# A minibinder on the helical face of Darcynin 1

Our target was Darcynin 1, from Actinomycetes: MRYGIVLTCTVTPRWLALSREERDAMRAAHLDPVFAAYADRVRARFFDAEAFNGRFSDFAVLETDDLGAYYFLVEALRDTPLVSEGHFVLGEVFLGVEDGFQAYQRALAEGAGSR

Our starting design was a 91-residue minibinder: SKIAEALRSNPELNPLKVRLYQALADPDASDEAVKKAVKELKDALKKAENLSDEELSEGIEEVVSSTFGENIPEAVYKFAMKRLKKALKEQ

Predicted starting complex, target first:
Amino acid sequence: MRYGIVLTCTVTPRWLALSREERDAMRAAHLDPVFAAYADRVRARFFDAEAFNGRFSDFAVLETDDLGAYYFLVEALRDTPLVSEGHFVLGEVFLGVEDGFQAYQRALAEGAGSR
Amino acid sequence: SKIAEALRSNPELNPLKVRLYQALADPDASDEAVKKAVKELKDALKKAENLSDEELSEGIEEVVSSTFGENIPEAVYKFAMKRLKKALKEQ
């Protein structure tokens, strides 16, 4: 079963006080490796959102068939200095099943047609 | 590869993979931190699979190269791979 996840987050004034070079180094050292380590199970795309709302600055769209891998990915994110030292605040999570209705209908048809 | 399959079959090892990737990408991490992370991942993979040290070293390099090459900036990738190769030689 394939899951879609939206994870919002907000950068803080502590993050915004860093230079561009410092922000790039922090992402490369602490953020990118976490997502790379889970890339075989969790696909991630990142979006800048600050111009489009006042509630969060960024969100990631994640795709996985392994919610356990997603859970460990989030635990690893919380352990990075980005989160633990207050540069990013993790926000809301929205979870869904990709084409869940169609998957259910296929399961019904396969159960009726097999055997 | 065998190591990629071993990591997929043993998802509890992913925290060790995260530690290795972070140490590789962090310019403030010491070479000893990278060596430690490589050793911990190798030891855990040896318990899970019957592989030689050379097979583990080559497989770890392949997994890191393929994963990092698609997912991090090129300058960081070159730096990280140089550190990895050094740590693998010194094991």

The site ran along a largely helical stretch of the target, from Ala29 to Arg41, where Pro33, Ala36, Ala37 and Tyr38 offered a mostly nonpolar surface flanked by charges. The binder laid its second helix along this stretch, with support from its first and fourth helices and nearby loops.

All the structures and binding effects I describe were predicted by computer, with none measured at the bench. Substitutions always refer to the binder, and each variant was built on and compared with the current lead, the best design up to that point.

## The second helix and its adjoining loop

We began with Lys17Ile/Asp26Pro/Phe68Gln, which was predicted to be affinity-reducing. Binder Lys17 had formed a salt bridge with target Asp40 and a hydrogen bond to the backbone of target Ala37, while binder Asp26 and Phe68 rested on target Ala29 and Ala36, respectively. Isoleucine can make neither of lysine's polar interactions, but the variant could not be placed reliably, and no single substitution can take the blame.

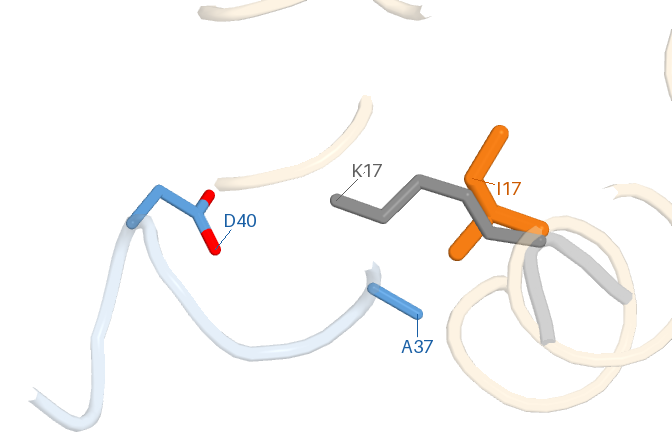
Lys17Ile is overlaid on the earlier pose near target Ala37 and Asp40, with the old side chain gray, the new one orange and target residues blue. These views use one predicted model apiece and draw its polar contacts as dashes; the text goes by what most predictions agree on, which may be fewer bonds.

With Gln22Asn engineered in, the target was expected to find the binder a looser partner. The glutamine had lain against target Pro33, and with asparagine the binding position became uncertain. Perhaps the shorter amide lacked the reach.

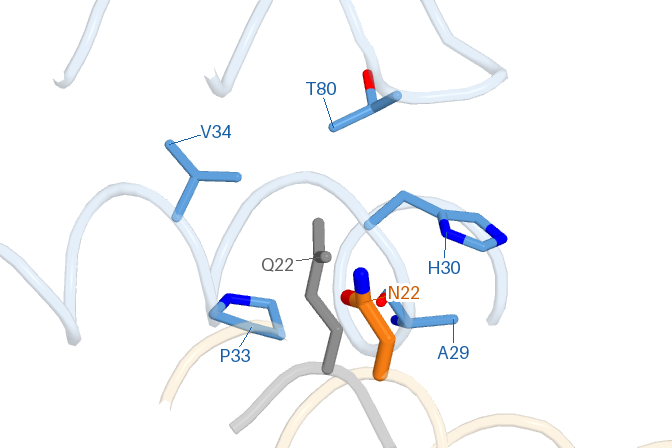
Gln22Asn is shown with target Ala29, His30, Pro33, Val34 and Thr80.

The Ala25Leu/Asp26Ser mutant was predicted to bind less avidly than the current lead. Binder Ala25 had only grazed target Ala28, Ala29 and Pro33, next to the contact made by binder Asp26. Leucine may have crowded that spot, or serine may have weakened the neighboring contact, but there was no dependable complex to inspect.

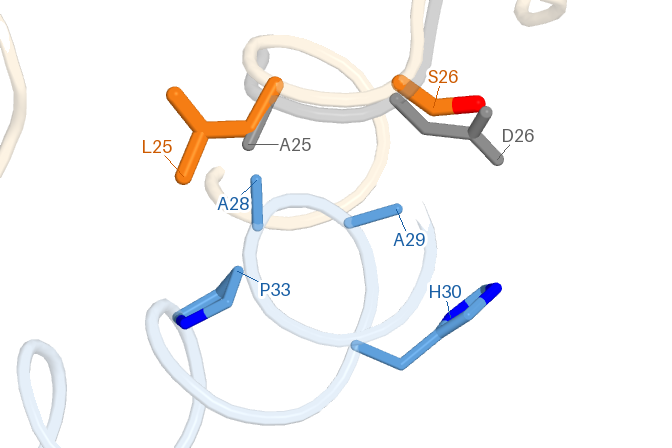
Ala25Leu/Asp26Ser is shown beside target Ala28, Ala29, His30 and Pro33.

Leu7Ser/Ala25Ile was computed to reduce affinity. It removed a leucine that brushed target Arg41 and again put bulk at binder position 25. No convincing arrangement emerged, so crowding remained only a possibility.

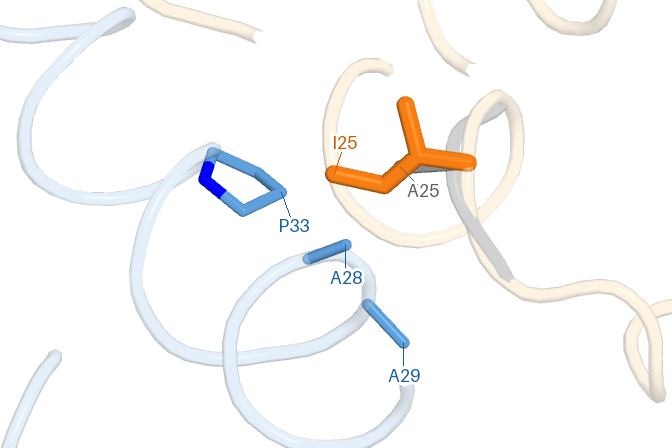
Ala25Ile is overlaid on the earlier pose beside target Ala28, Ala29 and Pro33.

Introducing Gln22His made the binder a looser partner in the prediction. A rigid ring replaced the flexible amide beside target Pro33, and the placement became unreliable. Being polar was apparently not enough here.

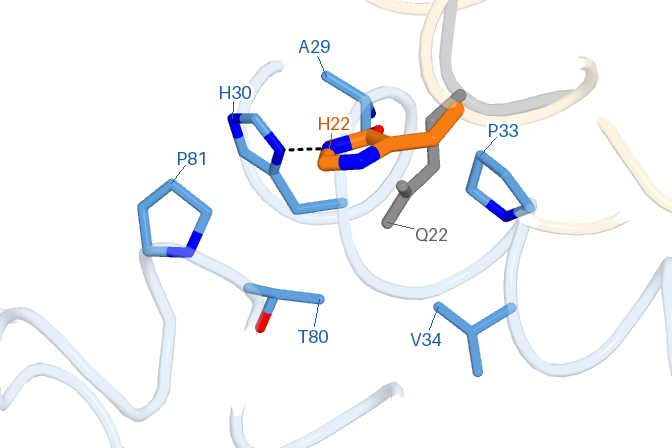
Gln22His is shown among target His30, Pro33, Val34, Thr80 and Pro81.

The Gln22Lys mutant was also expected to bind less avidly. Lysine offered length and flexibility near target Pro33, but added a charge and could not accept a hydrogen bond. Again there was no trustworthy pose. Together with asparagine and histidine, this suggested that both glutamine's reach and its amide mattered.

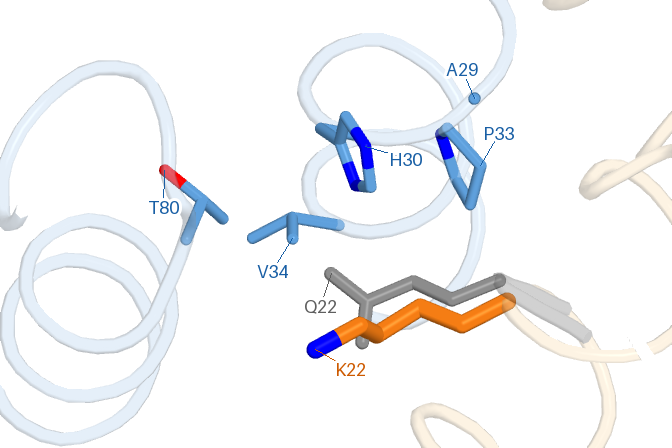
Gln22Lys is shown with target Ala29, His30, Pro33, Val34 and Thr80.

## The surface from target Pro33 to Tyr38

For Asn14Met/Pro27Glu, the prediction was strongly affinity-enhancing, and this variant became the current lead. Like the asparagine before it, binder Met14 lay against target Tyr38, where a long, nonpolar side chain plausibly suited the aromatic ring better. Binder Glu27 made no lasting contact, whereas proline had skimmed target Ala29.

Elsewhere, binder Val18 lost its contact with target Ala37, and binder Arg8 lost its backbone hydrogen bond to target Arg41, ending up near that residue's like charge. Methionine was the likelier source of the gain, though the pair arrived together.

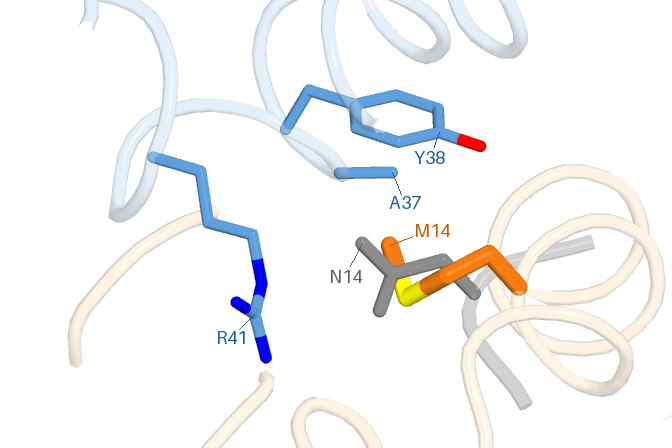
Asn14Met is shown beside target Ala37, Tyr38 and Arg41.

With Tyr21Phe added, the target was predicted to find a looser partner. Both rings covered target Pro33, Ala36 and Ala37, and binder Thr67 even gained contact with target Ala36. The contacts did not explain why removing the hydroxyl hurt.

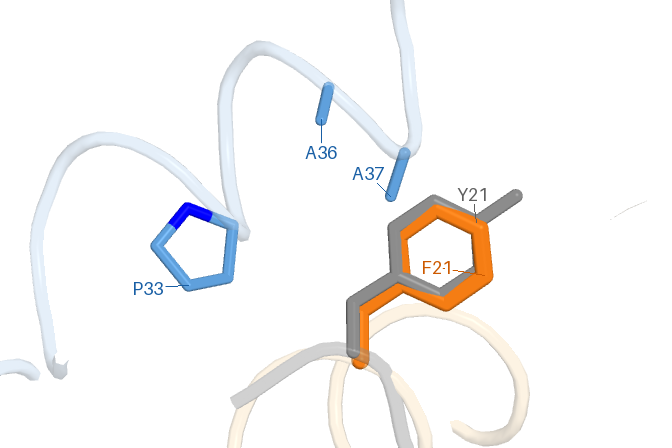
Tyr21Phe is shown against target Pro33, Ala36 and Ala37.

The Tyr21Phe/Phe68Tyr mutant was modelled as binding less avidly than the current lead. Binder Phe21 kept the same neighbors, and binder Tyr68 settled on target Ala36, which phenylalanine had only grazed in the current lead. That closer contact did not rescue the variant.

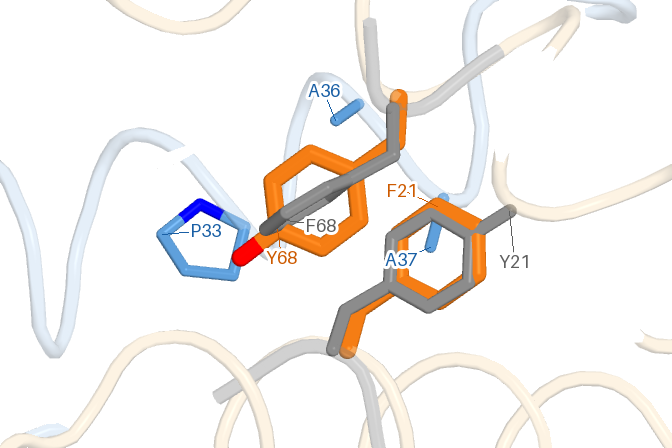
Tyr21Phe/Phe68Tyr is shown with target Pro33, Ala36 and Ala37.

Glu12Leu/Val18Leu/Tyr21Gly was predicted to reduce affinity sharply. Binder Glu12 had scarcely reached target Phe72, but binder Val18 had leaned on target Tyr38, and binder Tyr21 had covered the proline and alanine patch. No reliable complex remained. Glycine removes the ring and tends to destabilize helices, making it a reasonable suspect, although either leucine could have contributed.

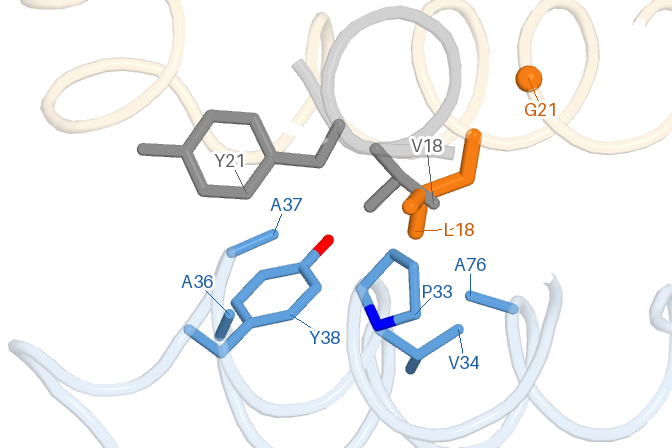
Val18Leu/Tyr21Gly is shown near target Pro33, Val34, Ala36, Ala37 and Tyr38.

Building in Val18Gly/Ala25Val/Asp26Met gave what was expected to be a far looser partner. The original residues had met target Tyr38, Pro33 and Ala29, respectively, and the variant had no well-defined position. Lost packing, a more flexible helix and added bulk were all possible causes.

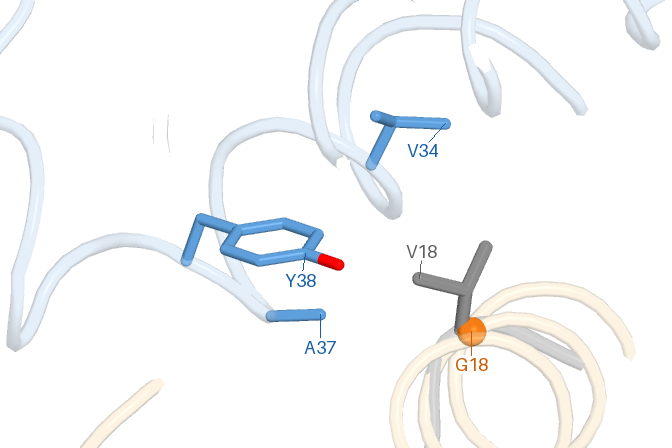
Val18Gly is overlaid on the earlier pose near target Val34, Ala37 and Tyr38.

## The flanks and the fourth helix

The Ser57Asp mutant was predicted to bind about as well as the current lead, and was not retained. Neither side chain at this fourth-helix position steadily touched the target, which probably explained the indifference to charge.

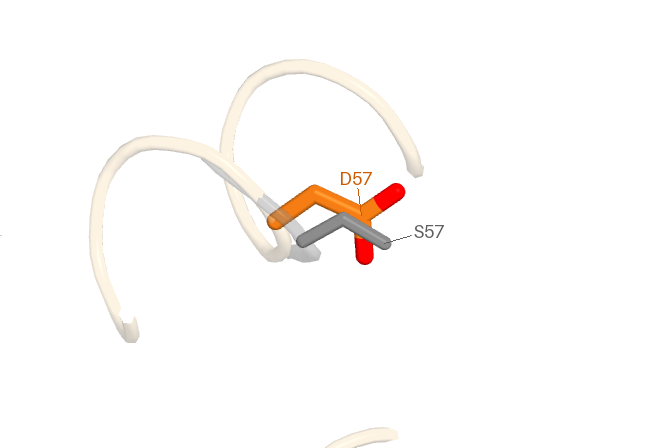
Ser57Asp is shown with no target residue close enough to draw.

For Pro11Asp/Gln22Met, the computed effect was affinity-reducing. Binder Pro11 had brushed target Phe72. The aspartate formed a salt bridge with target Arg41 but also approached the negative target Asp66, while binder Arg8 no longer sat near Arg41's charge. Binder Met22 kept the contact with target Pro33 and added Val34. The new repulsion, or the loss of glutamine's amide, may have outweighed those gains.

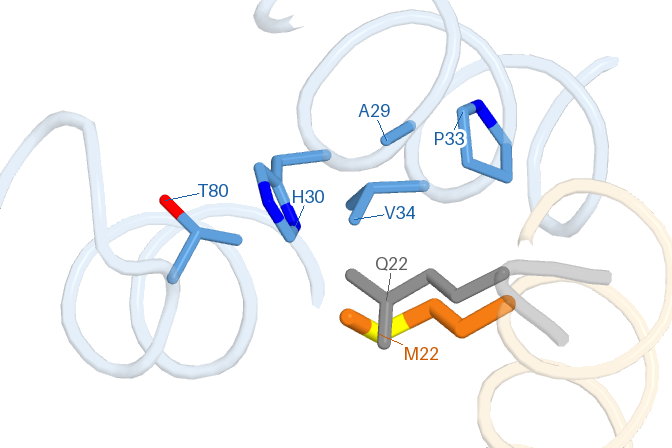
Gln22Met is shown with target Ala29, His30, Pro33, Val34 and Thr80.

With Tyr21Phe/Ile60Leu/Ile72Met, the target was expected to find a tighter partner, and all three substitutions were carried forward. Binder Met72 kept isoleucine's contact with target Asp32 and also reached Pro33. Binder Phe21 covered the same patch as tyrosine, and position 60 had no steady target contact before or after. At target Ala36, binder Thr67 took over from Asn71.

Because Tyr21Phe alone had been unfavorable, the benefit presumably depended on its companions, perhaps through methionine's reach or leucine's packing within the binder.

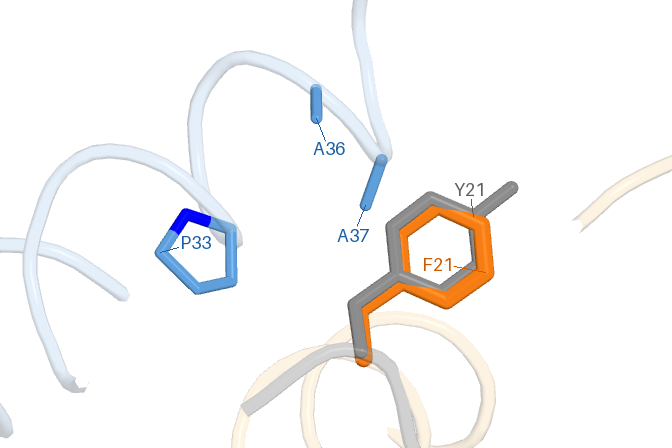
Tyr21Phe is shown beside target Pro33, Ala36 and Ala37.

## Around target Ala36, Ala37 and Tyr38

The Met14Gln mutant was predicted to bind far less avidly than the current lead. Methionine had rested against target Tyr38 and Arg41, and with glutamine the binder could not be placed with confidence. Glutamine is similar in length but polar, like the original asparagine, so I infer that nonpolar character mattered here.

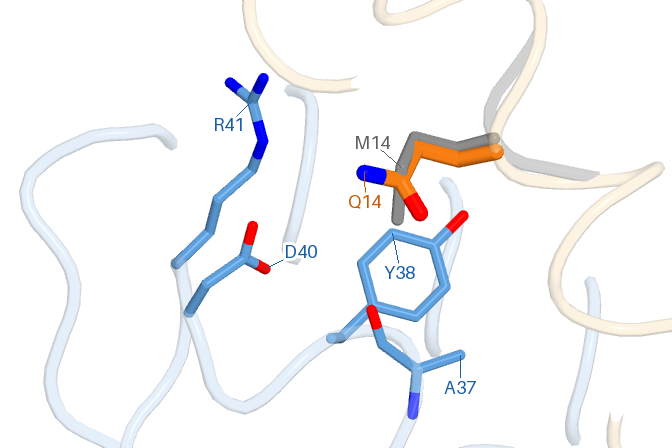
Met14Gln is shown with target Ala37, Tyr38, Asp40 and Arg41.

Lys17Gln was computed to be affinity-reducing. Glutamine still touched target Ala37 but lost lysine's hydrogen bond to its backbone. The salt bridge to target Asp40 was already absent in the current lead, leaving that hydrogen bond as the likelier explanation.

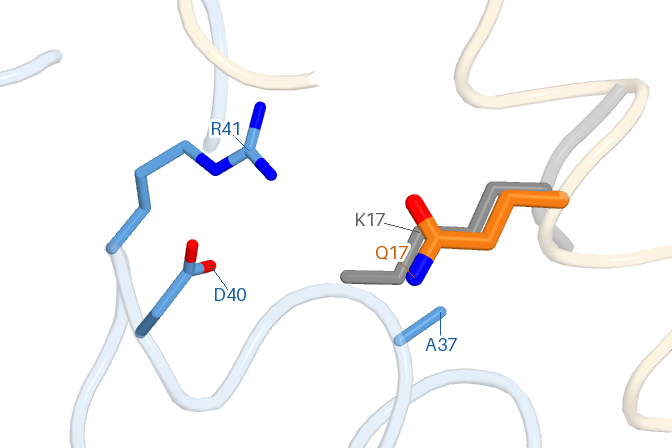
Lys17Gln is shown near target Ala37, Asp40 and Arg41.

Introducing Thr67Ser made the binder a tighter predicted partner, and the substitution was kept. Threonine had pressed against target Ala36, whereas serine hydrogen-bonded to its backbone. Shedding the methyl group may have let the hydroxyl turn into position. Binder Asn71 regained contact with target Ala36, while binder Leu7 lost a backbone hydrogen bond to target Arg41 and binder Pro15 left target Phe72.

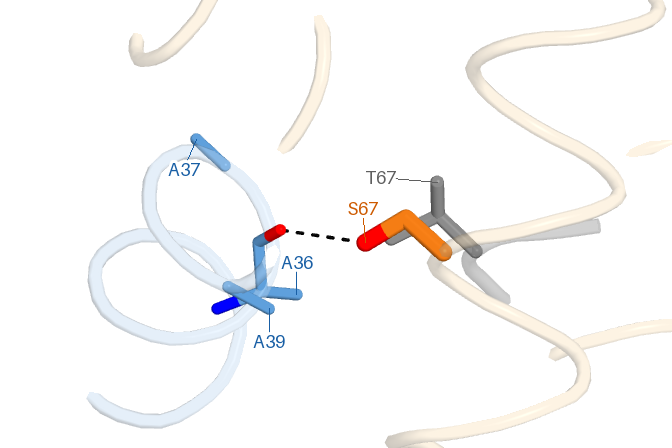
Thr67Ser is shown beside target Ala36, Ala37 and Ala39.

## The whole interface

That variant was the best overall, with a confidently modelled interface and far better predicted binding than the start. It carried Asn14Met/Tyr21Phe/Pro27Glu/Ile60Leu/Thr67Ser/Ile72Met.

Its sequence was: SKIAEALRSNPELMPLKVRLFQALADEDASDEAVKKAVKELKDALKKAENLSDEELSEGLEEVVSSSFGENMPEAVYKFAMKRLKKALKEQ

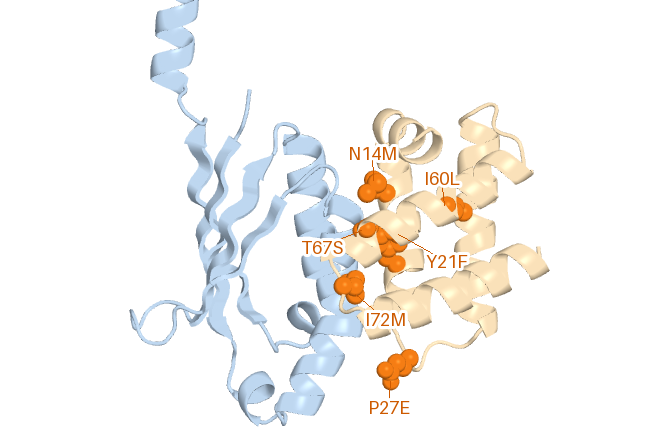
The final complex is shown with the target pale blue, the binder pale orange and the side chains that differ from the start as orange spheres.

So what did this target want? The predictions favored nonpolar packing on target Tyr38, most clearly from methionine at binder position 14, with valine beside it at 18. The favored designs kept an aromatic ring at binder position 21 over target Pro33, Ala36 and Ala37. Tyrosine was preferred in the direct comparison, and phenylalanine advanced only alongside binder Leu60 and Met72, the latter spanning target Asp32 and Pro33.

Around that patch, the predictions favored side chains that hydrogen-bonded to the target's backbone. In the final complex, binder Lys17, Gln22 and Ser67 reached target Ala37, His30 and Ala36, respectively.

They argued against an amide at binder position 14 and against replacing binder Lys17 or Gln22. More tentatively, since these changes came only in combinations, they disfavored glycine at binder positions 18 and 21 and bulkier replacements for binder Ala25.